# Shaping an antibody against the toxin RelE3

Our target today is RelE3, a bacterial toxin. The site in question spans a helical surface and a neighbouring strand.

Here is the target sequence: MKVQYRQAFLKDLKQLKSSTSYQRIYEVVFITLEAINTLEEIPNIKAMRGYTSRYRIRIGDYRIGIEVNGDIIEVMRVLHRREFYRYFP

And here is the starting antibody Fv: VH: EVQLVQSGAEVKKPGSSVKVSCKASGGSDDFDLVSWVRQAPGQGLEWMGAILTLLGKENYAQKFQGRVTITADESTSTAYMELSSLRSEDTAVYYCARFNITTNLGYYWGQGTLVTVSS VL: NFMLTQPHSVSESPGKTVTISCTRSSGNISSRPVQWYQQRPGSAPTTVIYENSKRFSGVPDRFSGSIDSSSNSASLTISGLKTEDEADYYCQSSGNILSPLIFGGGTKLTVL

Computed backbone of the complex, before any changes:
Amino acid sequence: MKVQYRQAFLKDLKQLKSSTSYQRIYEVVFITLEAINTLEEIPNIKAMRGYTSRYRIRIGDYRIGIEVNGDIIEVMRVLHRREFYRYFP
Amino acid sequence: EVQLVQSGAEVKKPGSSVKVSCKASGGSDDFDLVSWVRQAPGQGLEWMGAILTLLGKENYAQKFQGRVTITADESTSTAYMELSSLRSEDTAVYYCARFNITTNLGYYWGQGTLVTVSS
Amino acid sequence: NFMLTQPHSVSESPGKTVTISCTRSSGNISSRPVQWYQQRPGSAPTTVIYENSKRFSGVPDRFSGSIDSSSNSASLTISGLKTEDEADYYCQSSGNILSPLIFGGGTKLTVL
């Protein structure tokens, strides 16, 4: 899959550099997402209610918000579960 | 209108180090991936390493691991490549190339820096 | 890792069309975007094509890029050849965002 990154996501990720989940989030976003052929290969992914192209990926207490159009995954946000659903979808 | 300006040519002795700078002028942001690529006389392009400036995350070619250090100064929009333990086969033109990972408009290249290693 | 193989040289007359090939040794050519760079003698490389087929800023539309999954290759096509197109041309791809940039060996284009 081809991966694109929103500025908001990169800023979110920078704020998480001290988190114990940072390394797993980094690995999913920059390695796993580019290596997969289908979304089913991603553990803990769910579609957002009311959306056909937006998903969230759960990593510990964090949620990664993505939008998928064809072969392109846009990584939009990464936030703690307490804040994520206020800003995503 | 993005321009990359590299530091000037250098002549070095074997065993020394060189530090080449690459400054983005006219508009840069924190979302740059800066790659360093060299070209020996009459040869092709060889990737040395890169840095994602926002995260300070580097990766180096295995050939240069332990001899190359790539850094970035976000406040001055300047990236640096330092190559140590120089040998005559390190004589090359050294290029920086910048890629914004959010806009994805292709690489902009610096003018190149000739480094000559002679005994 | 993979290799990108280009012909060592190609030549063609002014006004004609030339195609430069770039074949990927393993994995799919379509899995990662392919870039093309032009390097005139004594000059730095400049980007001509990015993301397989998109022209870089200021590049004339007689330059085009494509990929072909069946031959596992990318192509740079230059129509209406001009003498200033005489240069070395490099294809490039990578494994992921921070992976090594893999360059082809370069192709010298001569315009006769």
């Amino acid at each position: 899959m081809k991966v694109q990154y929103r500025q908001a996501f990169l800023k979110d990720l920078k704020q998480l550099k001290s988190s114990t989940s940072y390394q797993r989030i980094y690995e999913v976003v920059f390695i796993t997402l580019e290596a997969i052929n289908t979304l089913e290969e991603i553990p803990n992914i769910k579609a957002m209610r009311g959306y056909t192209s937006r998903y969230r990926i759960r990593i510990g207490d964090y949620r990664i918000g993505i939008e998928v159009n064809g072969d392109i995954i846009e990584v939009m946000r990464v936030l703690h579960r307490r804040e994520f659903y206020r800003y995503f979808p | 209108e993005v321009q990359l300006v590299q530091s000037g040519a250098e002549v070095k002795k074997p065993g020394s180090s060189v530090k080449v700078s690459c400054k983005a002028s006219g508009g840069s942001d924190d979302f740059d991936l800066v790659s360093w690529v060299r070209q020996a006389p009459g040869q092709g392009l060889e990737w040395m390493g890169a840095i994602l400036t926002l995260l300070g995350k580097e990766n180096y070619a295995q050939k240069f691991q332990g001899r190359v250090t790539i850094t970035a100064d976000e406040s001055t929009s300047t990236a640096y490549m330092e190559l140590s333990s120089l040998r005559s086969e390190d004589t090359a033109v050294y290029y920086c190339a910048r890629f914004n990972i959010t806009t994805n408009l292709g690489y902009y290249w610096g003018q190149g820096t000739l480094v000559t290693v002679s005994s | 890792n993979f290799m990108l193989t280009q012909p060592h040289s190609v030549s063609e007359s002014p006004g004609k069309t030339v195609t430069i090939s770039c074949t990927r040794s393993s994995g799919n050519i379509s899995s990662r975007p392919v870039q093309w760079y032009q390097q005139r003698p004594g000059s730095a490389p400049t980007t001509v094509i990015y993301e397989n087929s998109k022209r870089f800023s200021g590049v004339p539309d007689r330059f085009s890029g494509s990929i072909d999954s069946s031959s596992n290759s990318a192509s740079l096509t230059i129509s209406g050849l001009k003498t200033e197109d005489e240069a070395d041309y490099y294809c490039q791809s990578s494994g992921n965002i921070l992976s090594p940039l893999i360059f082809g060996g370069g192709t010298k284009l001569t315009v006769l």

I'll mark antibody residues HC or LC, for heavy or light chain, and unmarked residues belong to the target. Numbering is sequential along each chain. All structures and binding effects were computed, not measured, and could be mistaken.

## HC F31W, I101F, T102I and LC R32N

At the start, HC Phe31 lay against Gln7, Leu10 and Lys11. HC Ile101 touched Leu10, HC Thr102 touched Gln7, and LC Arg32 formed a salt bridge with Glu34.

With all four mutated, predicted binding went down sharply. The mutant could not be placed reliably, so crowding and the lost charge are only guesses at a cause.

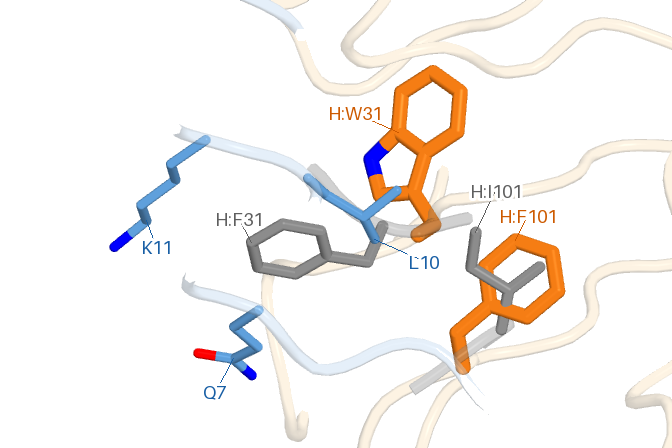
HC F31W and I101F are overlaid on the earlier pose, with old side chains gray, new ones orange, and target Gln7, Leu10 and Lys11 blue. These views use one predicted model apiece and draw its polar contacts as dashes; the text follows the consensus of the predictions, so the two can differ.

## LC R32G and N96Y

Both original residues met Glu34, LC Arg32 through charge and LC Asn96 through packing.

If these mutations were made, binding would probably be severely compromised. No dependable structure emerged, although glycine certainly could not supply the salt bridge.

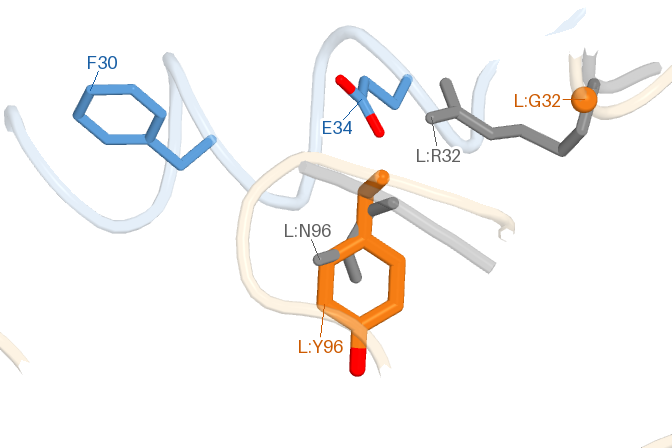
LC N96Y and R32G are overlaid on the earlier pose near Phe30 and Glu34.

## HC L55Q

HC Leu55 nestled against Leu13, Lys14 and Phe30, with a backbone hydrogen bond to Lys17.

This mutant was likely a looser binder than the baseline, our best design so far. Its placement was uncertain, but a polar amide presumably suited those greasy neighbours poorly.

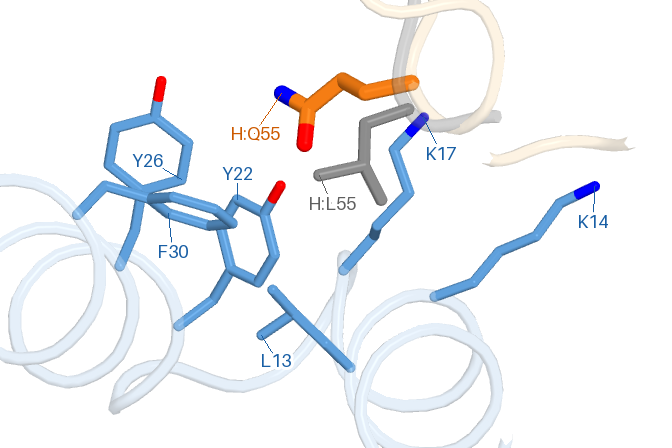
HC L55Q is overlaid on the earlier pose among Leu13, Lys14, Lys17 and Phe30.

## HC N104Q

HC Asn104, in the third heavy-chain binding loop, had no lasting contact with the target.

With glutamine introduced, we saw much tighter predicted binding. HC Gln104 hydrogen-bonded to the backbone of Val3, suggesting that one extra methylene brought the amide within reach of the strand. The gain came even though HC Leu55 left Phe30, LC Asn96 eased off Glu34, and LC Lys54 approached the like-charged Lys2. This became the baseline.

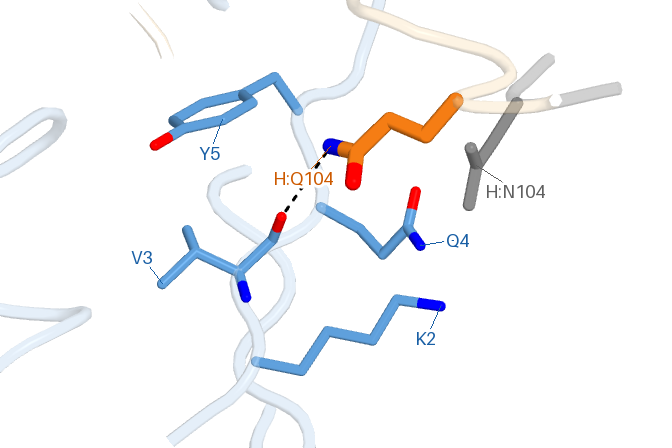
HC N104Q appears beside Lys2, Val3, Gln4 and Tyr5.

## HC L52F and T102V

HC Leu52 had no consistent partner, while HC Thr102 rested on Gln7.

Compared with the baseline, the pair was predicted to enhance affinity, and both were carried forward. HC Phe52 grazed Leu10, HC Val102 kept Gln7, and HC Ile101 moved from Leu10 to Tyr5. Added nonpolar surface may have helped, but neither mutation was tried alone.

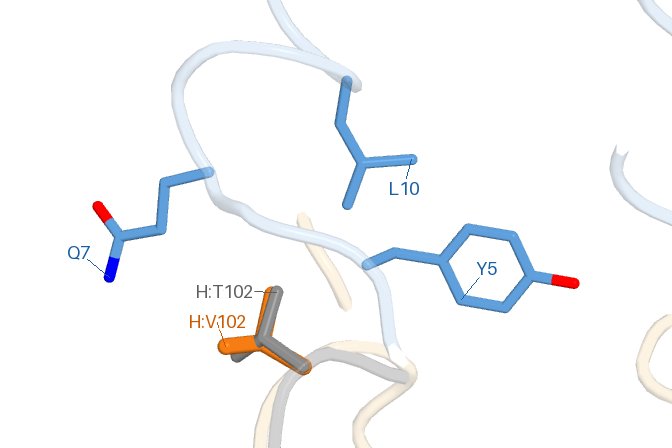
HC T102V is shown with Tyr5, Gln7 and Leu10.

## LC R32G and L98N

LC Arg32 still paired with Glu34, and LC Leu98 lay across Tyr26 and Phe30.

Here, computed binding fell steeply. The salt bridge vanished, LC Asn98 hydrogen-bonded to Tyr26 but lost Phe30, and LC Ile97 left Tyr5. A new hydrogen bond apparently could not repay those losses.

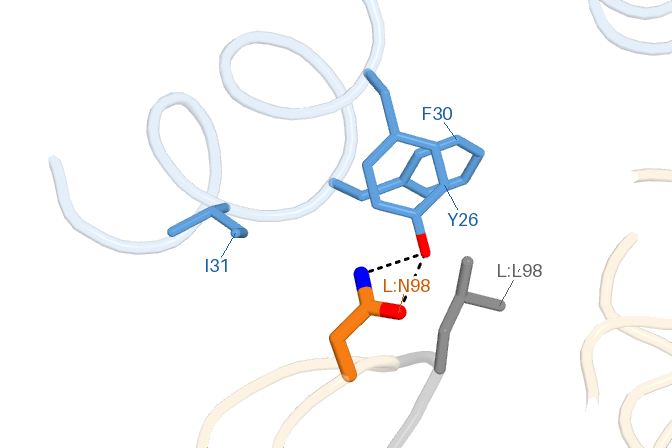
LC L98N is shown with Tyr26, Phe30 and Ile31.

## HC F31L, L55I, I101V and LC I97L

HC Phe31 covered Gln7, Leu10 and Lys11, and HC Leu55 met Lys14, Lys17 and Tyr26. HC Ile101 touched Tyr5, as did LC Ile97, which also reached Phe30.

Made together, these swaps would probably weaken binding greatly. HC Leu31 disengaged, HC Ile55 settled on Tyr26 and Phe30, HC Val101 moved to Leu10, and LC Leu97 kept both partners. Losing the aromatic ring is one plausible cause among several. Notice that every residue stayed hydrophobic, so shape seemed to matter too.

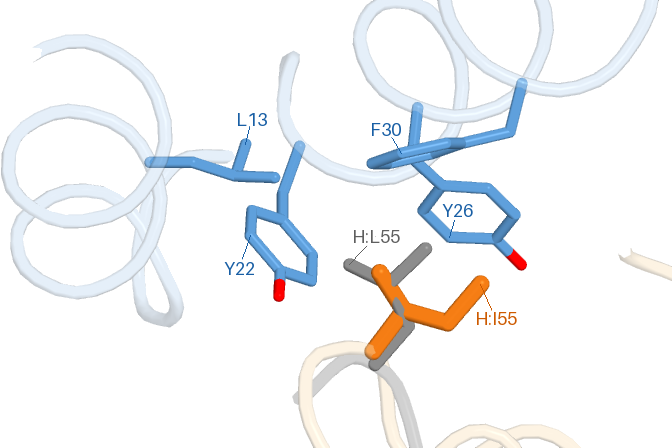
HC L55I appears near Leu13, Tyr26 and Phe30, with the old binder overlaid on the new pose.

## HC V102T and LC N28S, R32Q, N96Y

HC Val102 touched Gln7, and LC Arg32 held Glu34. LC Asn96 only brushed Phe30, Ile31 and Glu34, while LC Asn28 had no regular contact.

This mutant likely bound far more loosely than the baseline. The antibody shifted, with HC Thr102 hydrogen-bonding to Lys14 and LC Tyr96 reaching the target's Gln4, Arg6 and Glu74. Neutral LC Gln32 found no stable partner, so an anchor may have been lost.

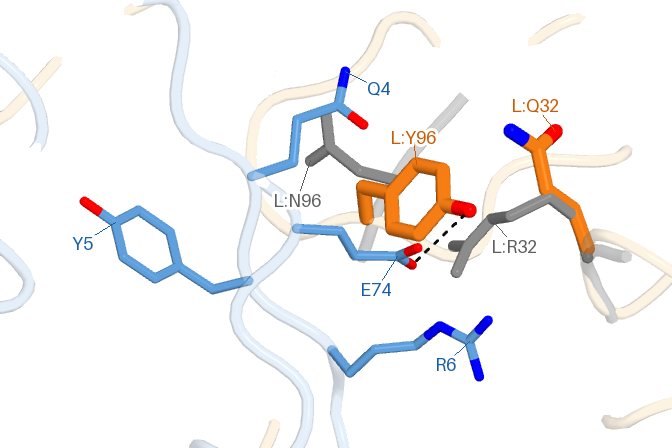
LC N96Y and R32Q appear with target Gln4, Arg6 and Glu74, the old binder overlaid on the new pose.

## HC I101Y

HC Ile101 sat against Tyr5 on the strand.

With tyrosine in its place, we saw much looser modelled binding. The new ring met Phe30 instead, and was perhaps too bulky or polar for this position.

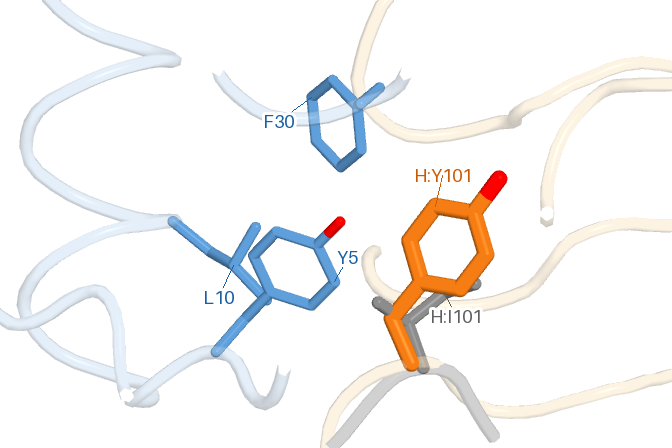
HC I101Y is shown among Tyr5, Leu10 and Phe30.

## HC K57R

HC Lys57 leaned on Tyr26.

Arginine was predicted to roughly preserve affinity, and the baseline stood. It kept that packing and added hydrogen bonds to Gln23 and Tyr26. Such bonds often just replace ones to water, which could explain the draw.

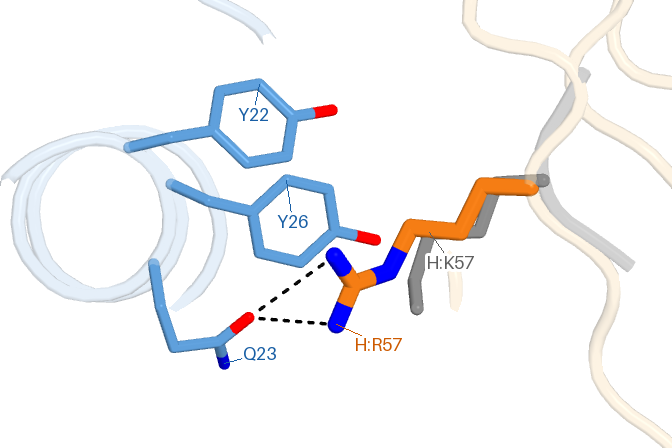
HC K57R appears beside Tyr22, Gln23 and Tyr26.

## HC L33I, L54F, K57R and LC R32G

HC Leu33 had no settled contact, and HC Leu54 touched Leu10 and Lys14. HC Lys57 met Tyr26, and LC Arg32 paired with Glu34.

Predicted binding dropped a long way. The antibody sat differently, with HC Phe54 adding a backbone hydrogen bond to Tyr22 and HC Arg57 lying on Phe30. Neither HC Ile33 nor LC Gly32 engaged. The missing salt bridge, the larger ring, or both could have been responsible.

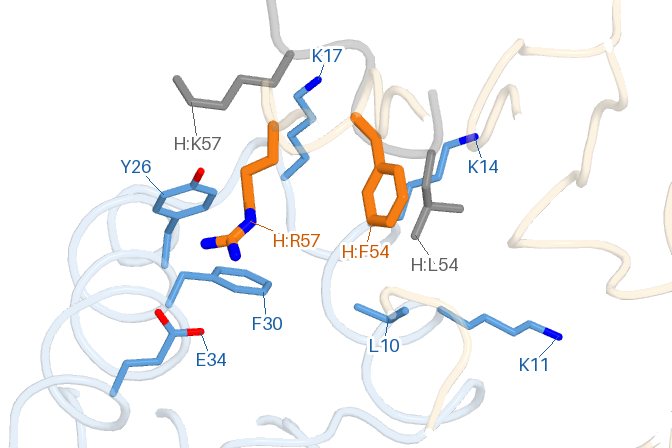
HC L54F and K57R are shown with Leu10, Lys14, Tyr26 and Phe30.

## HC F31Y and I101L

HC Phe31 contacted Gln7, Leu10 and Lys11, and HC Ile101 contacted Tyr5.

If both were changed, binding would probably be about the same, so neither mutation was kept. HC Tyr31 retained Gln7 and Leu10, while HC Leu101 switched to Phe30. Recall that HC Tyr101 made that same switch, which suggests its problem went beyond leaving Tyr5.

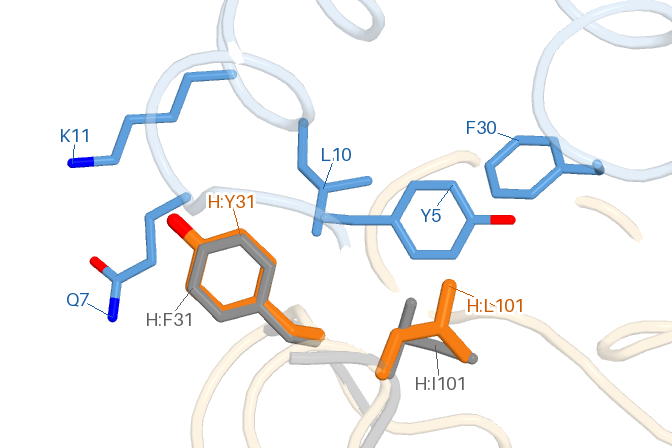
HC F31Y and I101L appear with Tyr5, Gln7, Leu10 and Phe30.

## HC L54I, K57R, I101V and LC N28S

HC Leu54 lay on Leu10 and Lys14, HC Lys57 on Tyr26, and HC Ile101 on Tyr5. LC Asn28 remained unengaged.

This mutant was likely tighter than the baseline and replaced it. HC Ile54 added Lys11, HC Arg57 hydrogen-bonded to Gln23 and Tyr26, HC Val101 kept Tyr5, and LC Ser28 stayed free. HC Phe52 also reached Phe30. The fit may have improved collectively, since arginine alone had made little difference.

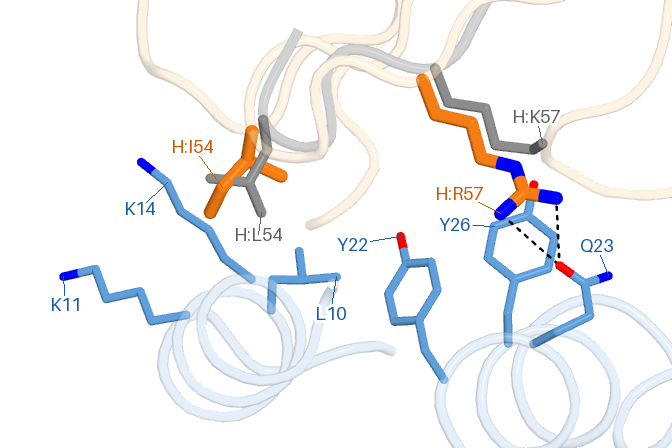
HC L54I and K57R are shown with Leu10, Lys11, Lys14, Gln23 and Tyr26.

## LC L98Y

LC Leu98 spanned Tyr26 and Phe30.

With tyrosine introduced, we saw looser predicted binding. Only the Phe30 contact survived. Asparagine had kept only Tyr26, so leucine's advantage was probably that it reached both rings.

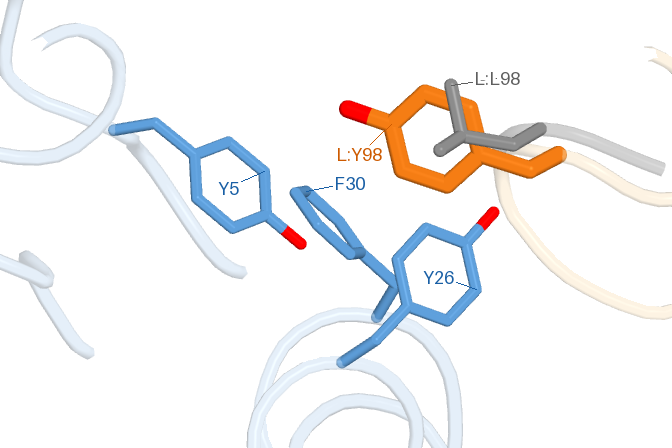
LC L98Y appears with Tyr5, Tyr26 and Phe30.

## HC I54W

HC Ile54 fitted against Leu10, Lys11 and Lys14.

Compared with the baseline, tryptophan was predicted to reduce affinity greatly. It lay on Leu13, Lys14 and Lys17, and the antibody shifted. HC Asp30 gained a salt bridge to Lys14, but HC Phe31 lost Gln7 and Leu10, and HC Leu55 lost Leu13. The large ring probably pushed its neighbours out of register.

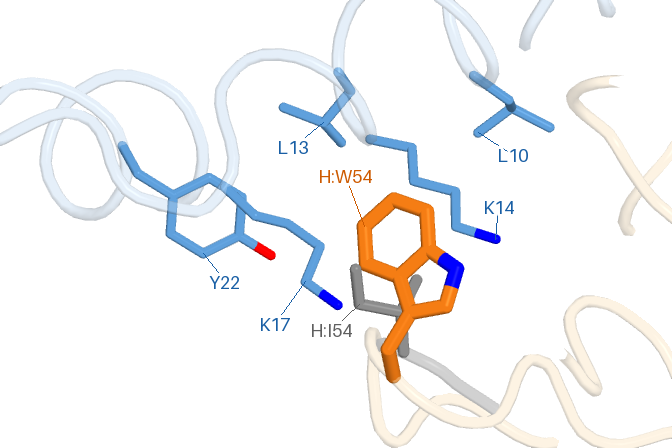
HC I54W appears near Leu10, Leu13, Lys14 and Lys17, with the old binder overlaid on the new pose.

## What RelE3 wants from a binder

The best design carried HC L52F, L54I, K57R, I101V, T102V and N104Q, plus LC N28S. It was predicted to bind far better than the start, through a confidently modelled interface.

Here is its sequence: VH: EVQLVQSGAEVKKPGSSVKVSCKASGGSDDFDLVSWVRQAPGQGLEWMGAIFTILGRENYAQKFQGRVTITADESTSTAYMELSSLRSEDTAVYYCARFNVVTQLGYYWGQGTLVTVSS VL: NFMLTQPHSVSESPGKTVTISCTRSSGSISSRPVQWYQQRPGSAPTTVIYENSKRFSGVPDRFSGSIDSSSNSASLTISGLKTEDEADYYCQSSGNILSPLIFGGGTKLTVL

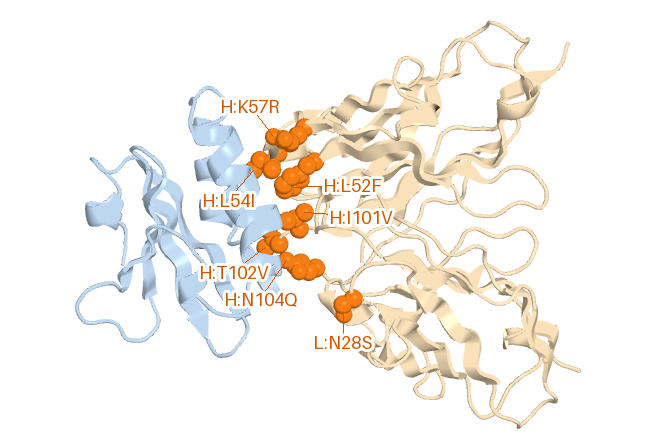
The final complex shows the target in pale blue and the binder in pale orange, with side chains changed from the start as orange spheres.

So what should you take away? Along the strand, the predictions favored glutamine at HC 104 reaching the Val3 backbone, the clearest single gain, and aliphatic residues at HC 101 and LC 97 against Tyr5. On the helices, they favored aromatic rings at HC 31 and 52 around Leu10, modest hydrophobic side chains at HC 54, 55 and 102, and leucine at LC 98 across Tyr26 and Phe30. Either lysine or arginine served at HC 57.

They also favored keeping LC Arg32 opposite Glu34. Every mutant without it fared far worse, although it was never changed alone. And they argued against large rings at HC 54, HC 101 and LC 98, and against trading greasy contacts for polar amides.